Scientist: The target is a BON domain-containing protein from Motilibacter, or possibly one domain of it: MSNWLTTARGNLVNLEQCVSIYVEQVPSDGAWGLRAEVVAGPANTVLGLGRFADEASARLALDAVRKRVAGLTSAHLDLRDEPSNW

The starting binder is a nanobody, numbered sequentially along its chain: EVQLVESGGGVVQPGGSLRLSCAASGSFDRLDAMAWYRQAPGKQRELVALITSEGSIKSADSVKGRFTISRVNAKDTVYLQMNSLRPEDTALYYCYMEAIARGDYYRYWGQGTLVTVSS

Co-folded model of the target and the binder:
Amino acid sequence: MSNWLTTARGNLVNLEQCVSIYVEQVPSDGAWGLRAEVVAGPANTVLGLGRFADEASARLALDAVRKRVAGLTSAHLDLRDEPSNW
Amino acid sequence: EVQLVESGGGVVQPGGSLRLSCAASGSFDRLDAMAWYRQAPGKQRELVALITSEGSIKSADSVKGRFTISRVNAKDTVYLQMNSLRPEDTALYYCYMEAIARGDYYRYWGQGTLVTVSS
């Protein structure tokens, strides 16, 4: 079955279609973003899966994604339940 | 889909000026910020200047007093006025945008416009 995630803004993303998933600081306000690079048209697009107040929180979210993709957890990952700056 | 198109790059002598522009095309729900980055050969891409939708501005220390970022509210266009140019400002300059599109948070890069400062 596909690995789907609910983003912090309530949309569904298929994690198996992401090129990469990573943590990056957002330059506009200094928040920490969990980002996904996805193939879209002639160039890849970078989607924000969630935004966090500190790096540690973003890294925990990335760890949850890693476990879900690796099949180590089975519950739906829903980032609306995570603290966010949005 | 949002696309960013830069223009205004070129060759200029030290002490000269250039004005870069970047137009956003396509549809999005909310613009959050626009910025300019640059990448010189052999160096990492660095933030030059950023402007938020509320008008807050950040600039790199290396360009403060020489470069000014601005945005036209009626258009999705950002400008970089570059004065007192130096050879170390030679780089590929990229437009950057943060926005809500299709209900989610995205970021976008332009393809870059080359600025060369040489005698």
């Amino acid at each position: 079955m596909s690995n789907w995630l609910t983003t912090a803004r309530g949309n569904l993303v298929n994690l198996e279609q992401c090129v990469s998933i990573y943590v990056e600081q957002v330059p506009s306000d200094g928040a920490w973003g969990l980002r996904a690079e996805v193939v879209a048209g002639p160039a890849n697009t970078v989607l924000g899966l969630g935004r966090f107040a500190d790096e540690a929180s973003a890294r925990l979210a990335l760890d949850a994604v890693r476990k879900r993709v690796a099949g180590l957890t089975s519950a739906h990952l829903d980032l609306r339940d995570e603290p966010s700056n949005w | 889909e949002v696309q960013l198109v830069e223009s205004g790059g070129g060759v200029v002598q030290p002490g000269g000026s250039l004005r870069l522009s970047c137009a956003a095309s396509g549809s999005f729900d909310r613009l959050d910020a626009m910025a300019w980055y640059r990448q010189a050969p052999g160096k990492q891409r660095e933030l030059v200047a950023l402007i938020t939708s509320e008008g807050s501005i950040k600039s790199a220390d290396s360009v403060k007093g020489r470069f000014t970022i601005s945005r036209v509210n009626a258009k999705d266009t950002v400008y970089l006025q570059m004065n007192s140019l130096r050879p170390e400002d030679t780089a590929l300059y990229y437009c950057y945008m943060e926005a809500i599109a299709r209900g989610d948070y995205y970021r976008y890069w332009g393809q870059g416009t080359l600025v060369t400062v040489s005698s």

How does it sit?

Colleague: The structures and binding changes here all come from computation, not measurement. The binder's CDR3 runs along a target strand, with Y105 and R107 pairing backbone to backbone with the target's G48 and V46. The binder's D104 hydrogen-bonds to the target's T7 and N11, while L50, K58, Y96 and E98 meet the target loop carrying P27 and S28.

Scientist: Is R102K, in CDR3, likely to hurt the interaction?

Colleague: Yes, it likely does. The binder's R102 only grazes the target's N11, and lysine keeps the charge, yet the mutant has no reliable placement. The contacts don't explain why.

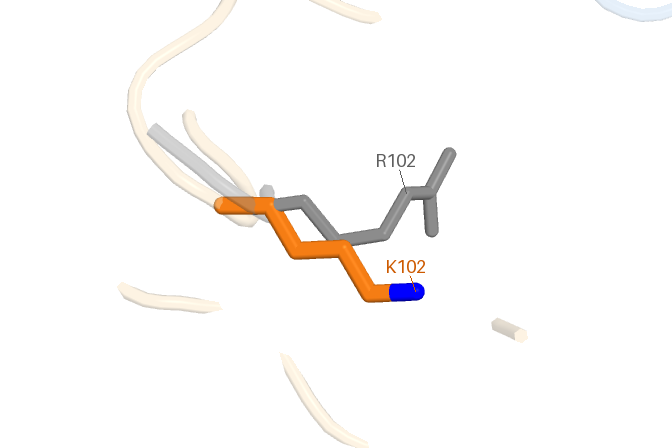
R102K, with no target residue near enough to draw; close-ups show the old side chain gray, the new one orange and target residues blue. Only one of the repeated predictions is pictured each time, with dashes for its possible hydrogen bonds; the text follows the consensus of the predictions, so the two can differ.

Scientist: In which direction does Y106K, also in CDR3, push binding?

Colleague: Sharply downward, by prediction. The tyrosine rests against the target's T45 and L47, and with lysine no convincing complex forms. A charged tip probably suits that leucine's greasy surface poorly.

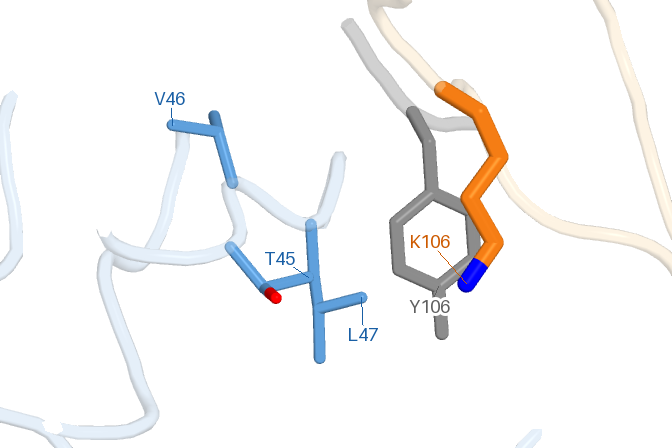
Y106K beside the target's T45, V46 and L47.

Scientist: Might the E98Y mutant be expected to bind more poorly?

Colleague: Yes, far more poorly. This CDR3 glutamate hydrogen-bonds to the target's S28, and the mutant's pose is uncertain. A bulky ring may be unable to replace the carboxylate against that loop.

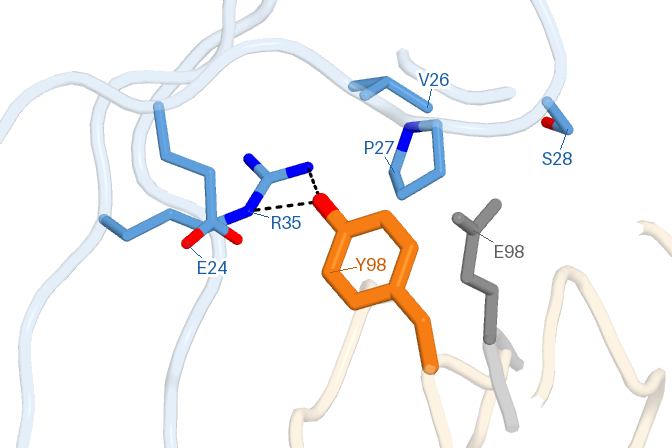
E98Y near the target's P27, S28 and R35.

Scientist: Is Y105R likely to do harm?

Colleague: Yes, a large loss is predicted. Besides pairing with the target's G48, the tyrosine lies against that residue and W86. The mutant finds no dependable pose, perhaps because it trades a ring for positive charge near the target's arginines.

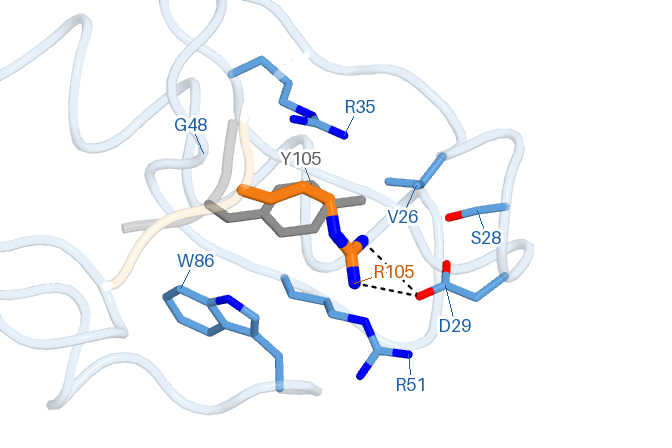
Y105R among the target's R35, G48, R51 and W86.

Scientist: Which way does G103T move binding?

Colleague: Far downward, in the model. This CDR3 glycine's backbone hydrogen-bonds to the target's R9 and N11, whereas the threonine mutant can't be placed with confidence. A branched side chain may crowd the spot or forbid a bend that glycine allows.

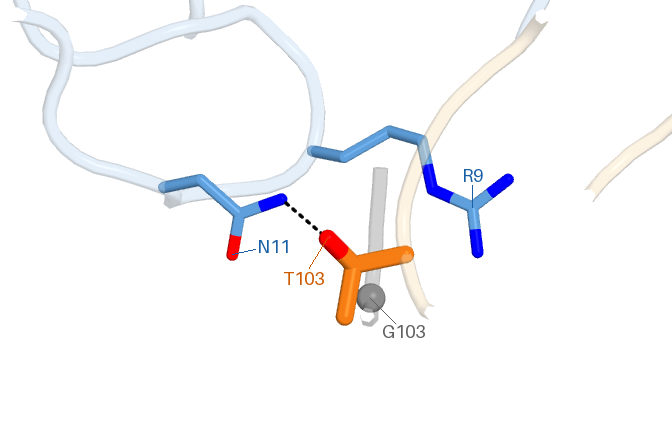
G103T next to the target's R9 and N11.

Scientist: Should we expect poorer binding from Y106M?

Colleague: No, it should bind better, and it becomes the running best. Methionine gives up the target's T45 but keeps L47. The hydrogen bond to the target's N11 passes from G103's backbone to R102's, E98 gains one to the S28 backbone, and the framework's E1 meets the target's P42. Given lysine's result, I infer that this position wants nonpolar character, with no need for a ring.

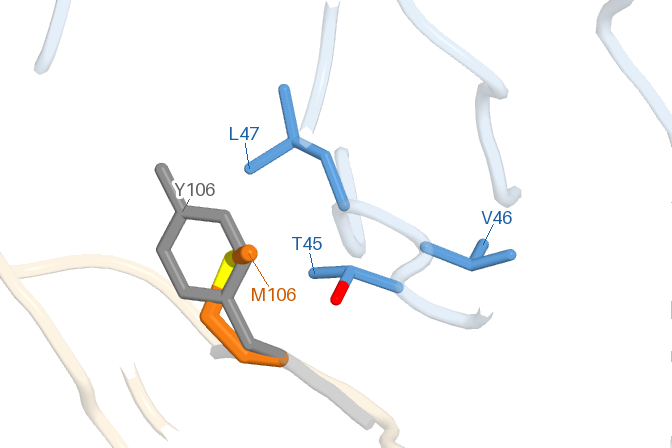
Y106M alongside the target's T45, V46 and L47.

Scientist: Are E98L and Y105E together likely to hurt?

Colleague: Yes, severely, the prediction says. In the running best, E98 hydrogen-bonds to the target's S28 and forms a salt bridge with R51, while Y105 leans on R9, R51 and W86. The mutant has no trustworthy pose. Leucine can't make those polar bonds and glutamate lacks the ring's broad face, but neither edit can be singled out.

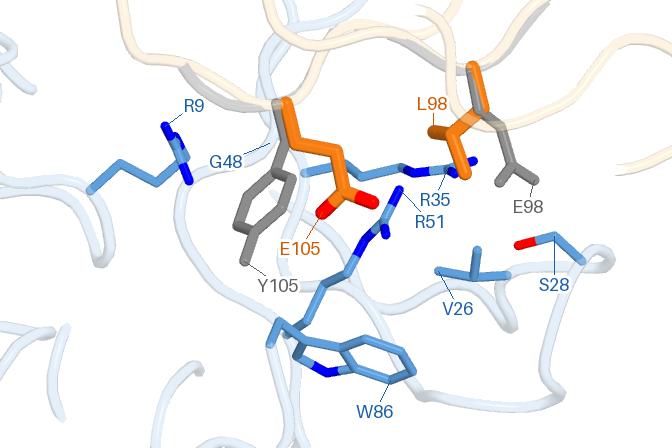
E98L and Y105E laid onto the earlier design's pose, near the target's R9, S28, R51 and W86.

Scientist: Where does R107E push binding?

Colleague: Upward, as computed, so the running best now carries it too. The arginine has a salt bridge with the target's E24 but sits near the like-charged R35. Glutamate drops the E24 bridge, forms one with R35 and keeps the backbone pairing with V46. Turning repulsion into attraction plausibly explains the gain.

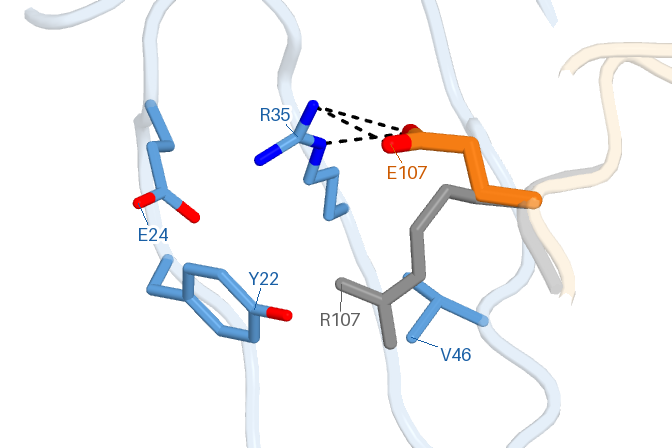
R107E with the target's Y22, E24, R35 and V46.

Scientist: Might the I100Y mutant bind less well?

Colleague: Yes, much poorer binding is expected. This CDR3 isoleucine nestles against the target's R9, and tyrosine leaves the docking unresolved. The larger ring may simply not fit.

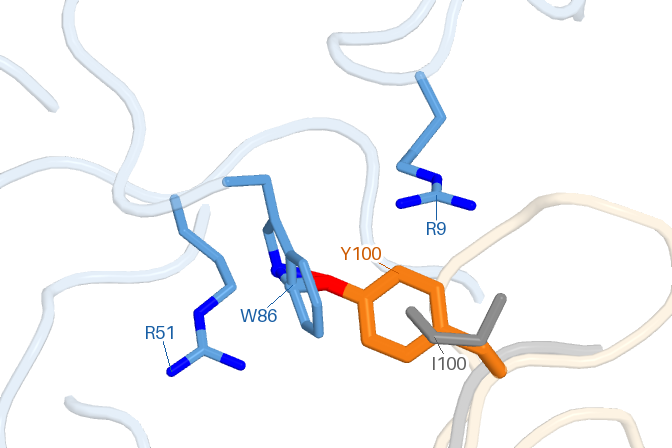
I100Y near the target's R9, R51 and W86.

Scientist: Are I57T, in CDR2, and E107Y likely to weaken the interaction?

Colleague: No, they should help, and both join the running best. Position 57 makes no lasting target contact either way. Tyrosine at 107 gives up the salt bridge but spreads across the target's V26, R35, V46 and G48, with the backbone pairing intact. The binder's Y96 gains a hydrogen bond to R35, while E98 loses touch with P27. The broader packing is a tempting explanation, though the edits aren't tested apart.

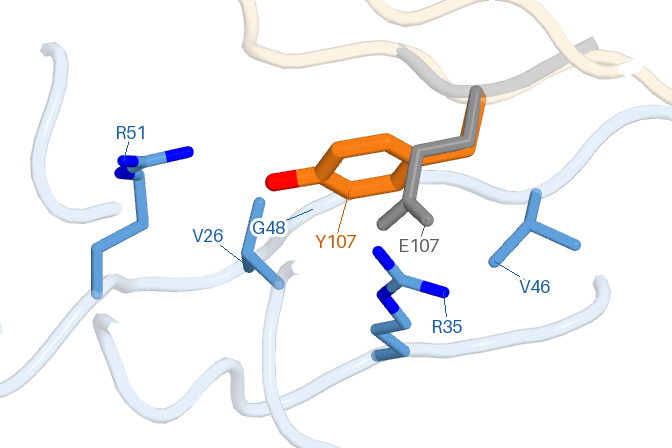
E107Y among the target's V26, R35, V46 and G48.

Scientist: In which direction does D104E take binding?

Colleague: Nowhere much; predicted binding stays put, as does the running best. Like aspartate, glutamate hydrogen-bonds to the target's T7 and N11 and touches L47, though R102's backbone bond to N11 goes. The site seems to tolerate a longer acid.

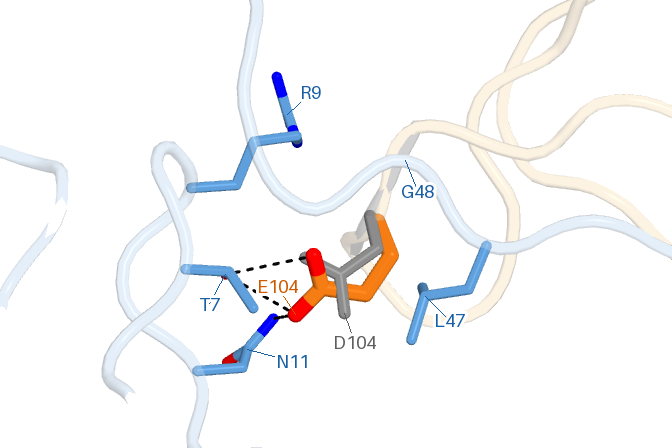
D104E beside the target's T7, N11 and L47.

Scientist: Would R102M with Y105R be expected to bind more poorly?

Colleague: Yes, poorer binding is predicted. Methionine only brushes the target's N11, losing the backbone bond. Arginine at 105 still pairs with G48, but packs less widely and puts positive charge beside the target's R9 and R51. E98 also loses its bond to the S28 backbone. Repulsion would fit Y105R's earlier result, though R102M may contribute.

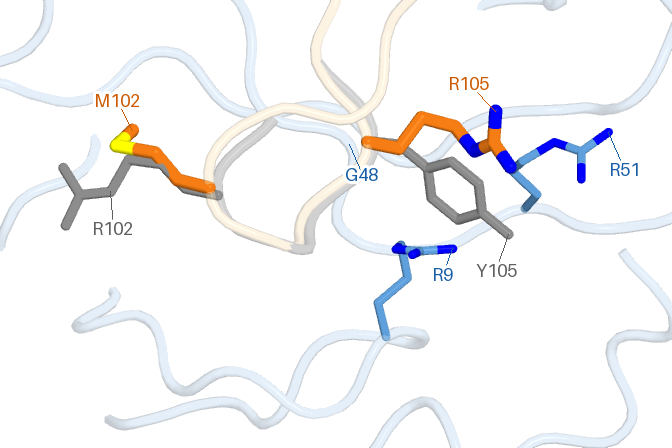
R102M and Y105R, with the target's R9, G48 and R51.

Scientist: Is L50T, in CDR2, plus Y96D, in CDR3, likely to hurt?

Colleague: Yes, it likely does. Threonine keeps the target's P27 but loses S28. Aspartate trades the tyrosine's P27 contact and hydrogen bond to R35 for a salt bridge with R35. The binder's A33 and A35 now touch that loop, but K58's bond to P27, R102's to N11 and Y107's side contact with V46 go. The smaller pair seems to cradle the loop less well, despite the new bridge.

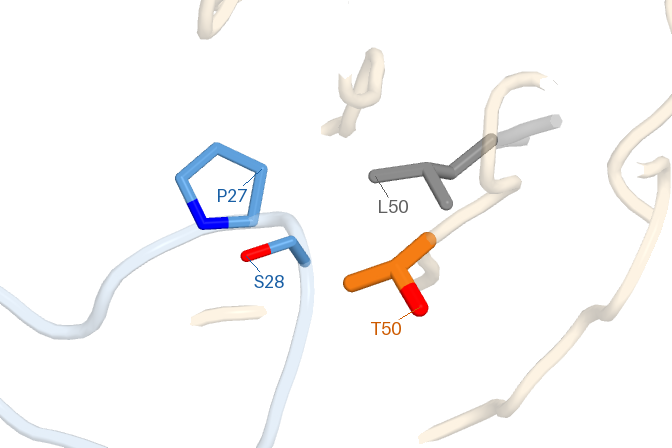
L50T against the target's P27 and S28.

Scientist: Which way do L50V and Y107R push binding?

Colleague: Steeply downward, by prediction, with no credible pose left. Valine shortens the side chain covering the target's P27 and S28, and arginine replaces the well-packed ring with positive charge near the target's R35. The starting design docks with R107, so that edit alone may not explain the collapse.

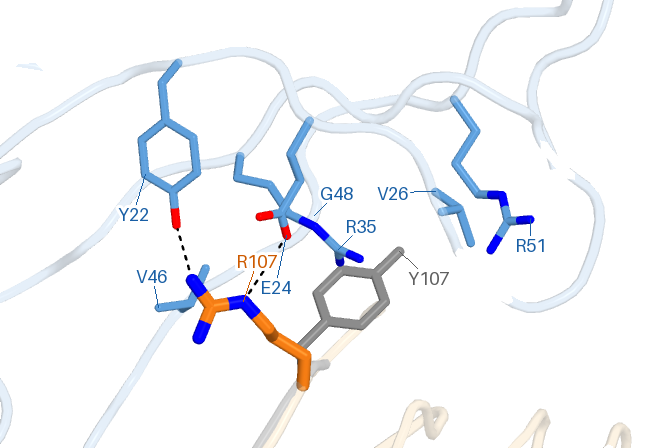
Y107R near the target's E24, V26, R35 and V46.

Scientist: Might the D104T mutant bind more weakly?

Colleague: Yes, weaker binding is expected. Threonine keeps the hydrogen bond to the target's N11 and the contact with L47 but loses T7. R102's bond to N11 also goes, but it does so with glutamate too, so the missing T7 link is the likelier cause.

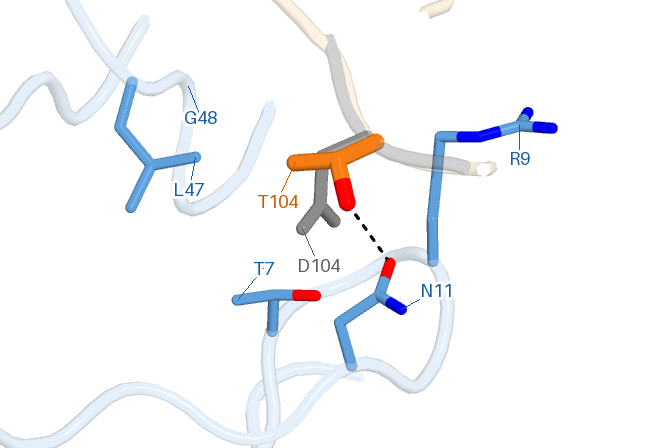
D104T with the target's T7, N11 and L47.

Scientist: Are Y105H and Y107F likely to harm the interaction?

Colleague: Yes, the model predicts a loss. Histidine keeps the target's R9 and R51 and the backbone pairing, but no longer lies snugly against G48. Phenylalanine keeps the tyrosine's contacts, and E98 loses its bond to the S28 backbone. That points toward the smaller ring at 105, though the lost hydroxyl at 107 could matter too.

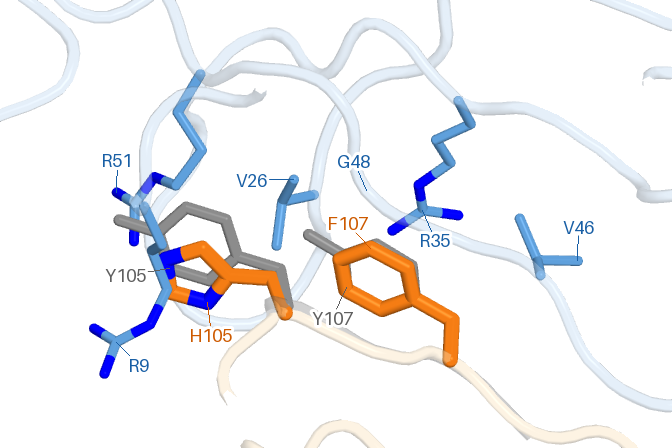
Y105H and Y107F among the target's R9, V26, R35, V46, G48 and R51.

Scientist: In which direction does Y108W, in CDR3, move binding?

Colleague: Neither; it is computed to stay about level, so the running best stands. Both rings rest on the target's T45. The binder loses E98's bond to the S28 backbone, R102's to N11 and Y105's packing against G48, so extra bulk seems to buy nothing.

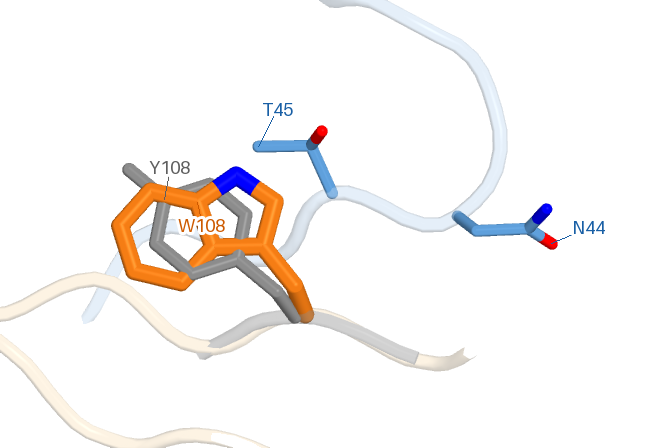
Y108W next to the target's N44 and T45.

Scientist: Which design comes out best overall?

Colleague: The one carrying I57T, Y106M and R107Y, which has a confidently modelled interface and is predicted to bind far better than the start: EVQLVESGGGVVQPGGSLRLSCAASGSFDRLDAMAWYRQAPGKQRELVALITSEGSTKSADSVKGRFTISRVNAKDTVYLQMNSLRPEDTALYYCYMEAIARGDYMYYWGQGTLVTVSS

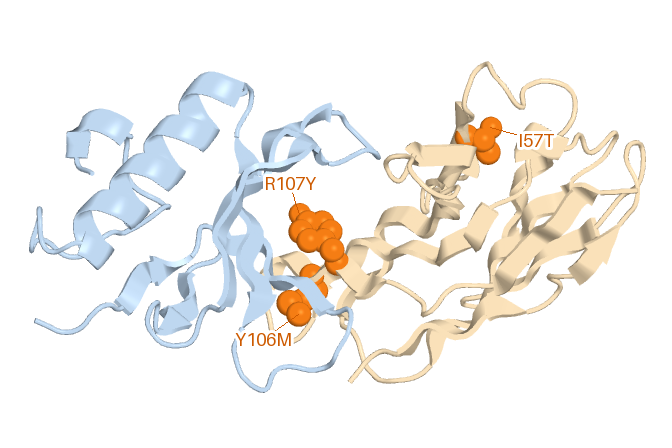
The whole final complex, target pale blue and binder pale orange, with side chains that differ from the start as orange spheres.

Scientist: So what does this target want from a binder?

Colleague: The predictions favor a CDR3 that pairs with the target's backbone at G48 and V46, extended to N44 by the framework's W109. Along that stretch of the binder, they favor tyrosine at 105 against the target's R9 and R51, nonpolar methionine at 106 over L47, and tyrosine at 107 across V26 and R35, where glutamate also beats arginine. Position 104 does best with an acid reaching both T7 and N11, and 108 accepts tyrosine or tryptophan.

They also favor keeping the binder's I100, R102 and G103 by the target's R9 and N11, and L50, Y96 and E98 around its P27 and S28. They argue against positive charge at 105 through 107, added bulk at 98, 100 or 103, and shrinking the side chains that hold the P27 loop, though that last point rests on paired edits.